The starting design was a 64-residue helical minibinder set against a lysine- and arginine-rich face of large ribosomal subunit protein eL22 from Bacillariophyta. All structures and outcomes described here were predicted by computation and have not been tested experimentally.

Target sequence: MVKGKKSIVKFVIDCTQPVDDKVLDVAQFEKYLHDRLKIGGKTGQLATSGVVLSRDRTKLTVASPAELGFSKRQLKYLSKRYLKKQQLKNYMRVVAASKNSYEMRYYAISGGDGDDEE

Starting binder sequence: PSARERRIREIVARYGAQGMDEKAIYDRLAEEHYELFREMTDEDFDLLWELMDEVERERRRRQQ

This is the structural model for those sequences.
């Protein structure tokens, strides 16, 4: 049977910058994603679908069977909502760091008078 | 605007008018409109983000 070797795709959200600055709690963010991620249009289906959400220090990983077709676009959207919930949206953005990874980065403000100081 | 953009606007406006918050609308969109949800592009999610921001502002105004 050829199906004994399933591919796993890992999607990563790198929260290193705000976690190191003590402005984001990665455990709370993990719980937020756990409560909001949709599989087949429903929440609460992570374990039954073989999707594992895990945390390694400052990074979150979503490991999904490749055949499931998990859409990483949810991850970007929900990460942006979470930054807004934490009052960080004006300082940080979520960018694609690679094909399957996102990173929370501070806006680049070094070249201008664009933003008020906090 | 694409037909998908109009569908997203209609759905969010309808549920927002019923007093639903961002999480409730997101869950309903994904669950009851799954075929739309699974086809949404990056641009569609950007639109959704903006629409949900408006839903949150309207809810705050009503609480005043």

Binder helices 2 and 3 lay against target R36 and the loop from K38 to G41, while helix 4 followed the target helix bearing R73, Y77, K80, R81 and K84. Binder Y26, F45, L48 and W49 surrounded target Y77, with acidic side chains forming salt bridges nearby. Each step mutated the reference, the best binder so far.

Step 1 changed E to K at position 22 and D to N at position 27, and the variant ranked lower. Binder E22 had paired with target R36 and hydrogen-bonded to Y77, whereas lysine placed a positive charge near target R81. Binder N27 lost the salt bridge to target K38. Removing acids from opposite a basic surface probably explained the decline.

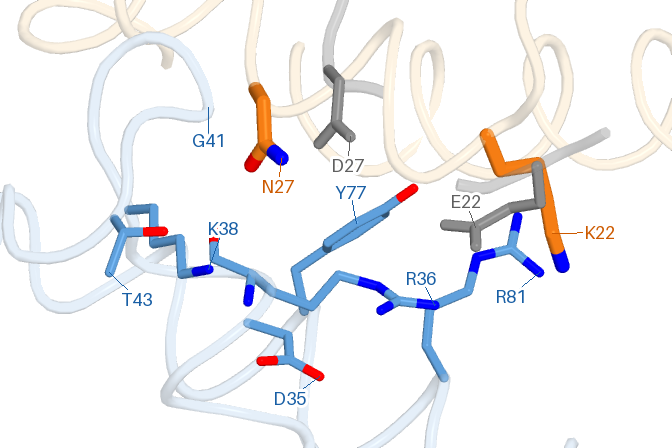
Positions 22 (E to K) and 27 (D to N) near target R36, K38 and R81, with old side chains gray, new ones orange and target residues blue. Throughout, dashed lines are the polar contacts of just the one model drawn; the text goes by what most predictions agree on, which may be fewer bonds.

Step 2 combined E to D at position 22, K to E at position 23 and F to H at position 37, which the calculation disfavored. Binder D22 traded target R36 and Y77 for salt bridges to R81 and K84. Binder E23 also turned from target R36 to R81, and binder H37 kept target Q74 but lost K38. The new pairs may have merely displaced others, since binder E56 lost its bridge to target R81.

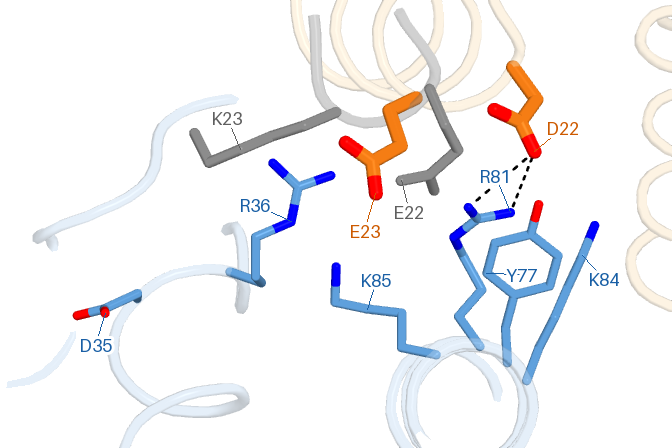
Positions 22 (E to D) and 23 (K to E) with target R36, R81 and K84.

Step 3, Y to F at position 26 with Y to D at position 34, ranked higher and became the reference. Binder F26 packed against target K38, Y77 and L78 just as tyrosine had, suggesting that the hydroxyl was dispensable. Binder D34 gave up most of the packing on target G40 and G41, but added negative charge. The contacts did not reveal the source of the gain.

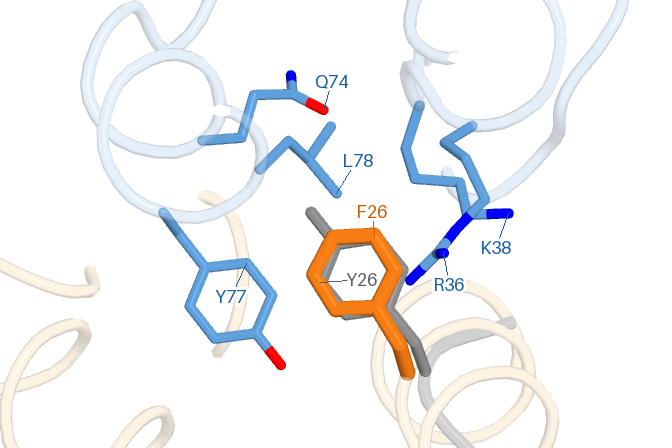
Position 26 (Y to F) with target K38, Y77 and L78.

Step 4 introduced A to L at position 30, E to N at position 31 and M to E at position 40. The calculation strongly disfavored it and found no reliable binding arrangement. Binder A30 had sat against target K38 and G41, where leucine may have been too bulky. Binder E31 and M40 had only grazed target G41 and R73, respectively.

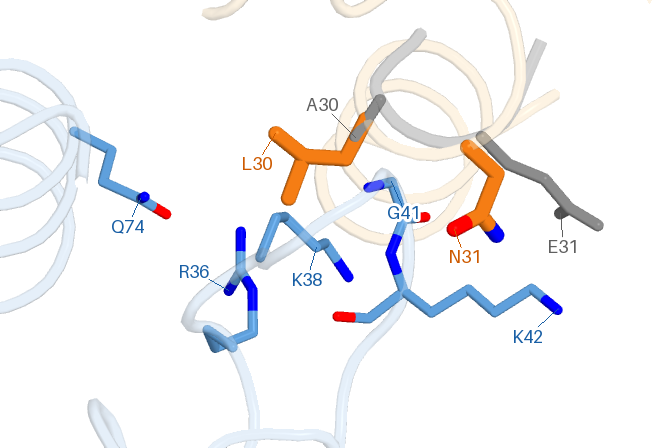
Positions 30 (A to L) and 31 (E to N), overlaid on the reference pose near target K38 and G41.

In step 5, E to L at position 22, A to D at position 30 and T to Y at position 41 ranked far lower, and the binder could not be placed with confidence. Leucine removed the acid facing target R36, and aspartate put a charge into the close contact with the target loop. Either could have been costly, while binder T41 had been marginal to target R73.

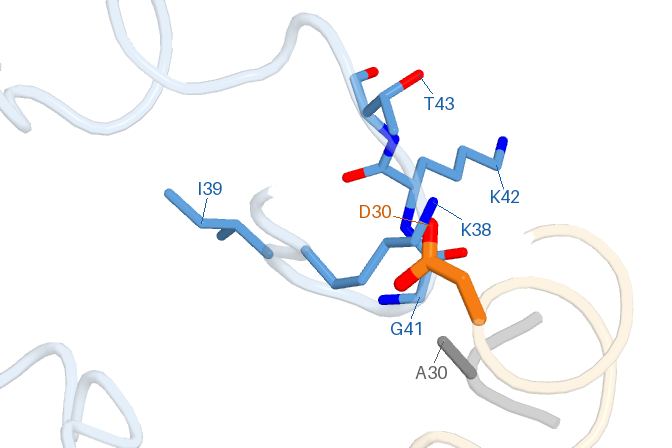
Position 30 (A to D), overlaid on the reference pose near target K38 and G41.

Step 6 made E to G at position 22, F to L at position 26 and E to I at position 50, and was expected to give a much weaker binder. Its placement was uncertain. Glycine removed a salt-bridging side chain and may have loosened helix 2, while leucine offered less surface to target K38, Y77 and L78. Binder E50 had made no lasting contact.

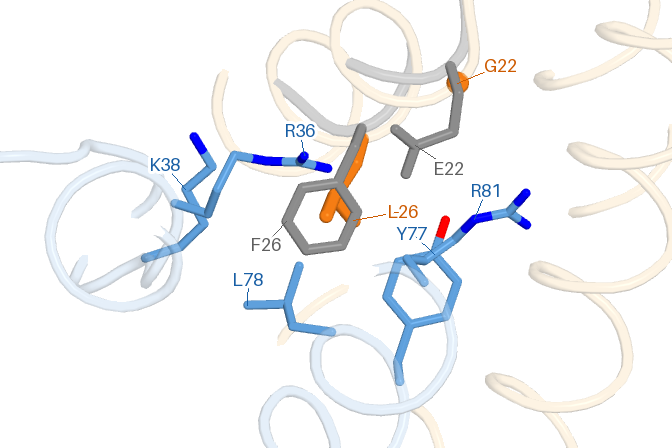
Positions 26 (F to L) and 22 (E to G), overlaid on the reference pose near target R36, Y77 and L78.

Step 7 brought E to W at position 22, F to Y at position 26 and W to E at position 49, a set computed to be highly unfavorable. Binder W22 packed on target L78 and R81 but could not form a salt bridge, and binder Y26 added a hydrogen bond to target Q74. Binder E49 exchanged broad packing along the target helix for bridges to K80 and K84, keeping contact with Y77. The added contacts evidently did not offset the losses.

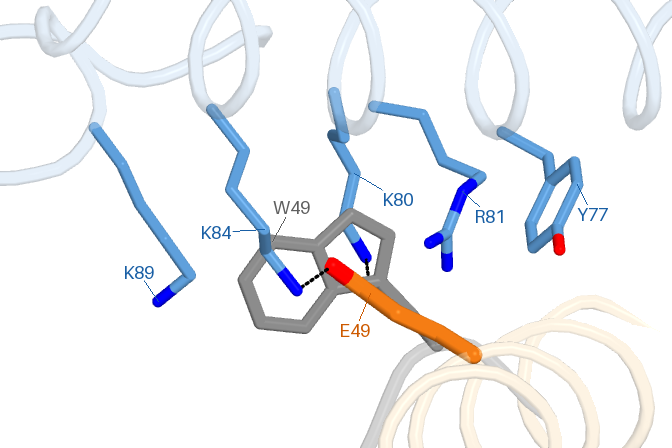
Position 49 (W to E) with target Y77, K80 and K84.

With K to Q at position 23 and F to V at position 45, step 8 ranked about level and was not retained. Binder Q23 largely withdrew from target R36. Binder V45 still packed on target R73 and Y77, with K76 replacing Q74, so a ring did not appear essential there.

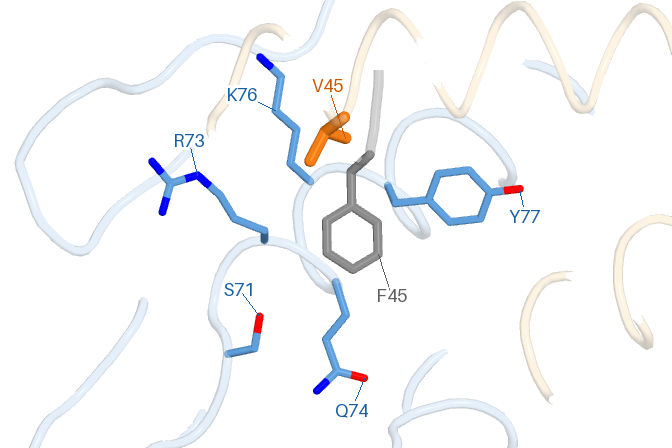
Position 45 (F to V) with target R73, K76 and Y77.

Step 9 paired F to W at position 45 with W to E at position 49. It was favored by the calculation and became the reference. Binder W45 set a larger ring against target R73, Q74 and Y77, while binder E49 packed on target Y77 and K80 and bridged to K80 and K89. Binder E22 switched its salt bridge from target R36 to R81, which binder D53 now also reached. The same glutamate had appeared in step 7, so its value may have depended on the accompanying mutations.

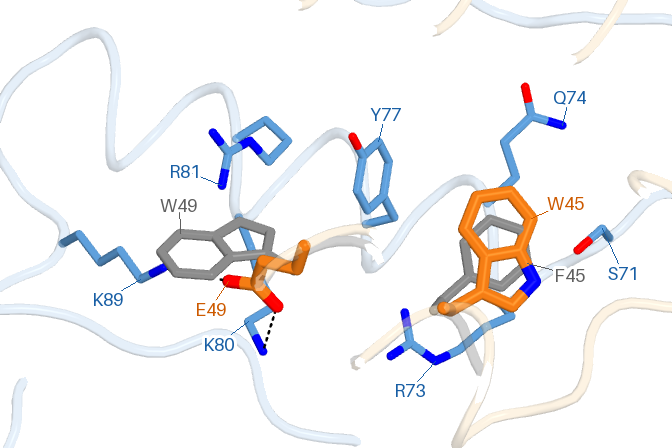
Positions 49 (W to E) and 45 (F to W) with target R73, Y77, K80 and K89.

Step 10, A to S at position 30 and D to M at position 46, left the ranking essentially unchanged, and the reference stood. The small serine preserved packing on target K38 and G41 and hydrogen-bonded to the G41 backbone. Binder M46 lost the bridge to target R73 and found no stable partner.

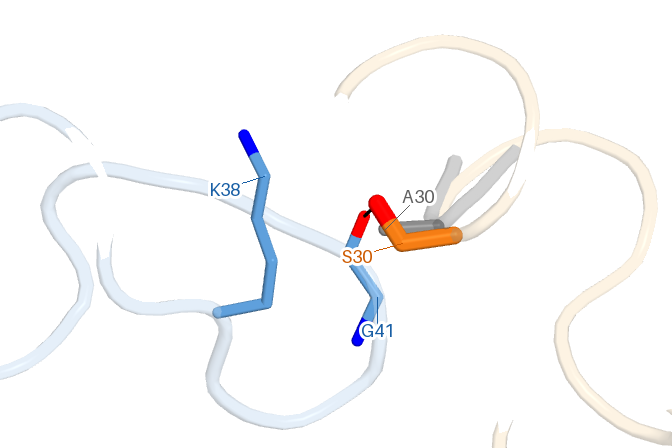
Position 30 (A to S) with target K38 and G41.

Step 11 changed E to Q at position 22, K to E at position 23 and M to L at position 52, and ranked much lower. The bridge to target R81 passed from binder position 22 to 23, which left target R36, and binder L52 settled against target Y77. Binder F26 lost target L78, and binder A30 and E31 lost their contacts with target G41, suggesting that helix 2 had slipped.

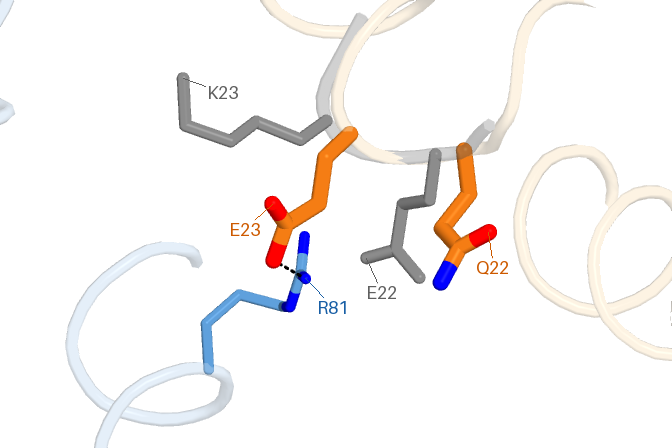
Positions 22 (E to Q) and 23 (K to E) near target R81, with the old binder overlaid on the new pose.

In step 12, E to D at position 31 with M to L at position 52 was strongly disfavored. Binder position 31 lost its backbone hydrogen bond to target G41, and binder A30 its packing there. Binder L52 again met target Y77, while binder L48 lost that contact. Both L52 variants thus lost their hold on G41, although neither isolated the leucine.

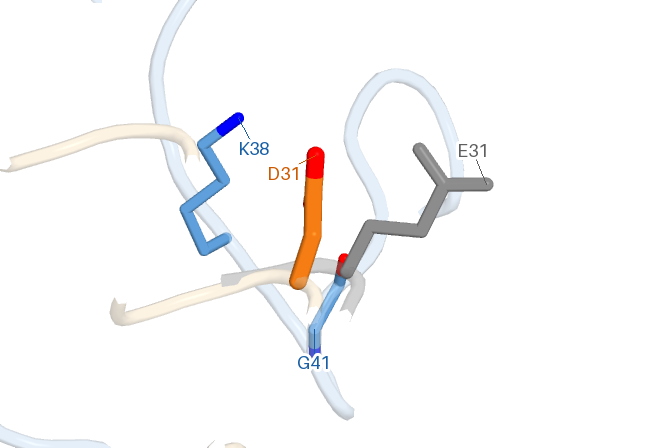
Position 31 (E to D) with target K38 and G41.

Step 13, F to L at position 26 and E to L at position 49, was expected to bind much more weakly. Binder F26 had spanned target K38, Q74, Y77 and L78, but leucine reached only Y77. Binder L49 packed along the target helix without the bridges to K80 and K89. Both losses plausibly contributed.

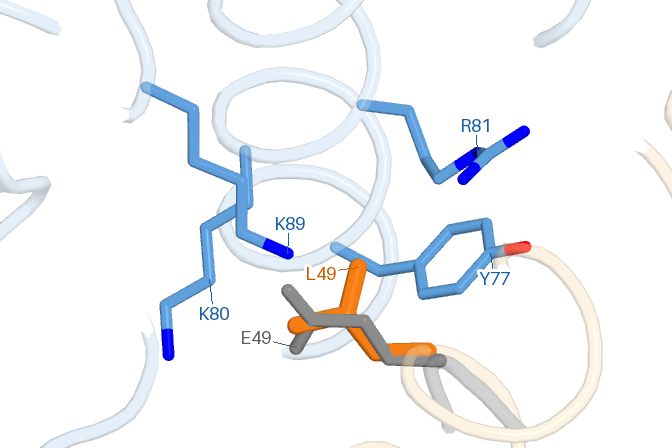
Position 49 (E to L) with target Y77, K80 and K89.

Step 14 introduced E to R at position 22, L to R at position 48 and E to K at position 49. It ranked far lower and yielded no dependable complex. The mutations put positive charges where acids had paired with target R81, K80 and K89 and where leucine had packed on target Y77, making repulsion a likely cause.

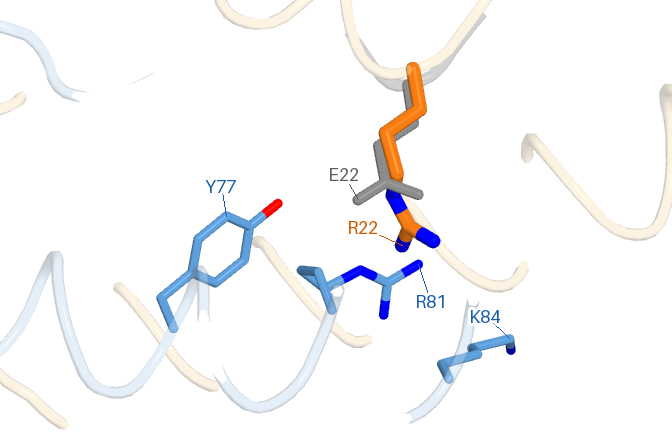
Position 22 (E to R), overlaid on the reference pose near target R81 and K84.

Step 15 combined F to R at position 37 and D to W at position 53, and was computed to be very unfavorable, also without a trustworthy pose. Arginine replaced a ring that had packed on target K38 and Q74. Tryptophan removed an acid shared by target R81, K84 and K89, probably an important anchor.

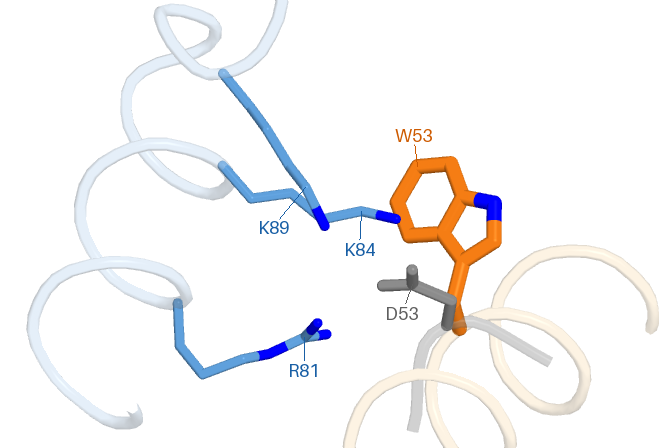
Position 53 (D to W), overlaid on the reference pose near target R81, K84 and K89.

For step 16, E to K at position 31 and D to N at position 46, the calculation showed no clear preference, and the reference was kept. Binder K31 lost the backbone hydrogen bond to target G41, and binder N46 the bridge to target R73. Neither interaction therefore seemed essential, so losing that hydrogen bond was unlikely to explain step 12 alone.

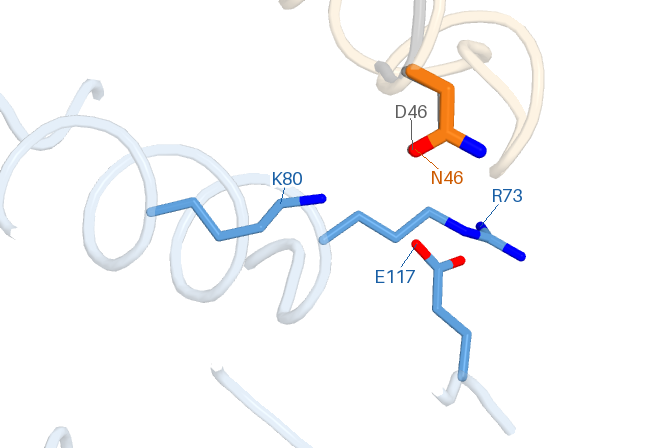
Position 46 (D to N) with target R73 and K80.

Step 17 made E to D at position 22, D to Y at position 34 and D to E at position 42, and ranked higher, becoming the reference. Binder D22 kept the bridge to target R81, and binder Y34 restored packing on target G40 and G41. The longer binder E42 packed along target R73 as well as pairing with it. Added packing with the salt bridges preserved may explain the gain, although binder F37 lost target Q74.

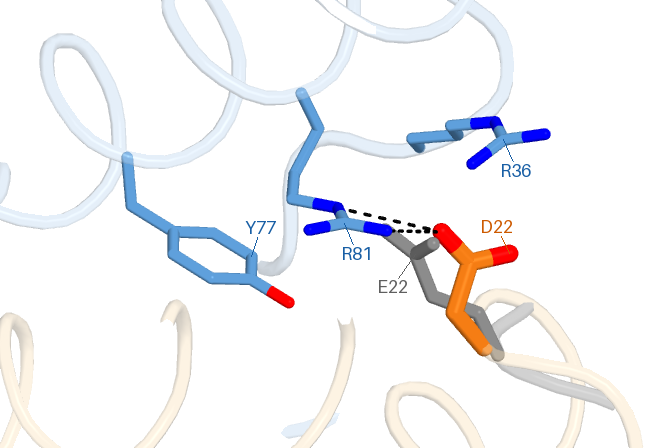
Position 22 (E to D) with target R36, Y77 and R81.

This design was the best overall and ranked far above the start, with a confidently predicted interface. It carried D22, F26, E42, W45 and E49, with position 34 returned to tyrosine.

Final binder sequence: PSARERRIREIVARYGAQGMDDKAIFDRLAEEHYELFREMTEEDWDLLEELMDEVERERRRRQQ

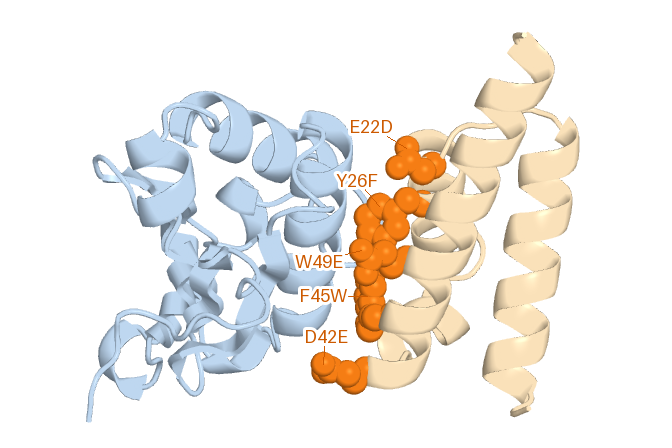
The final complex, with the target pale blue, the binder pale orange and side chains that differ from the start as orange spheres.

The predictions favored a nonpolar patch around target Y77, bordered by acids, although mutations were always tested in groups and individual roles remain inferences. The patch was best served by phenylalanine at binder position 26, tryptophan at 45 and leucine at 48. Acids at binder positions 22, 42, 49 and 53 matched target R81, R73, K80, K84 and K89, while the acid at 46 was replaceable. The target loop from K38 to G41 suited alanine or serine at binder position 30, with aromatic rings at 34 and 37, though the ring at 34 was not essential. The calculations argued against losing the acid at binder position 22 or 53, placing positive charges opposite the basic target helix, putting a bulky or charged residue at 30, and using glutamate at 23 or leucine at 26 or 52.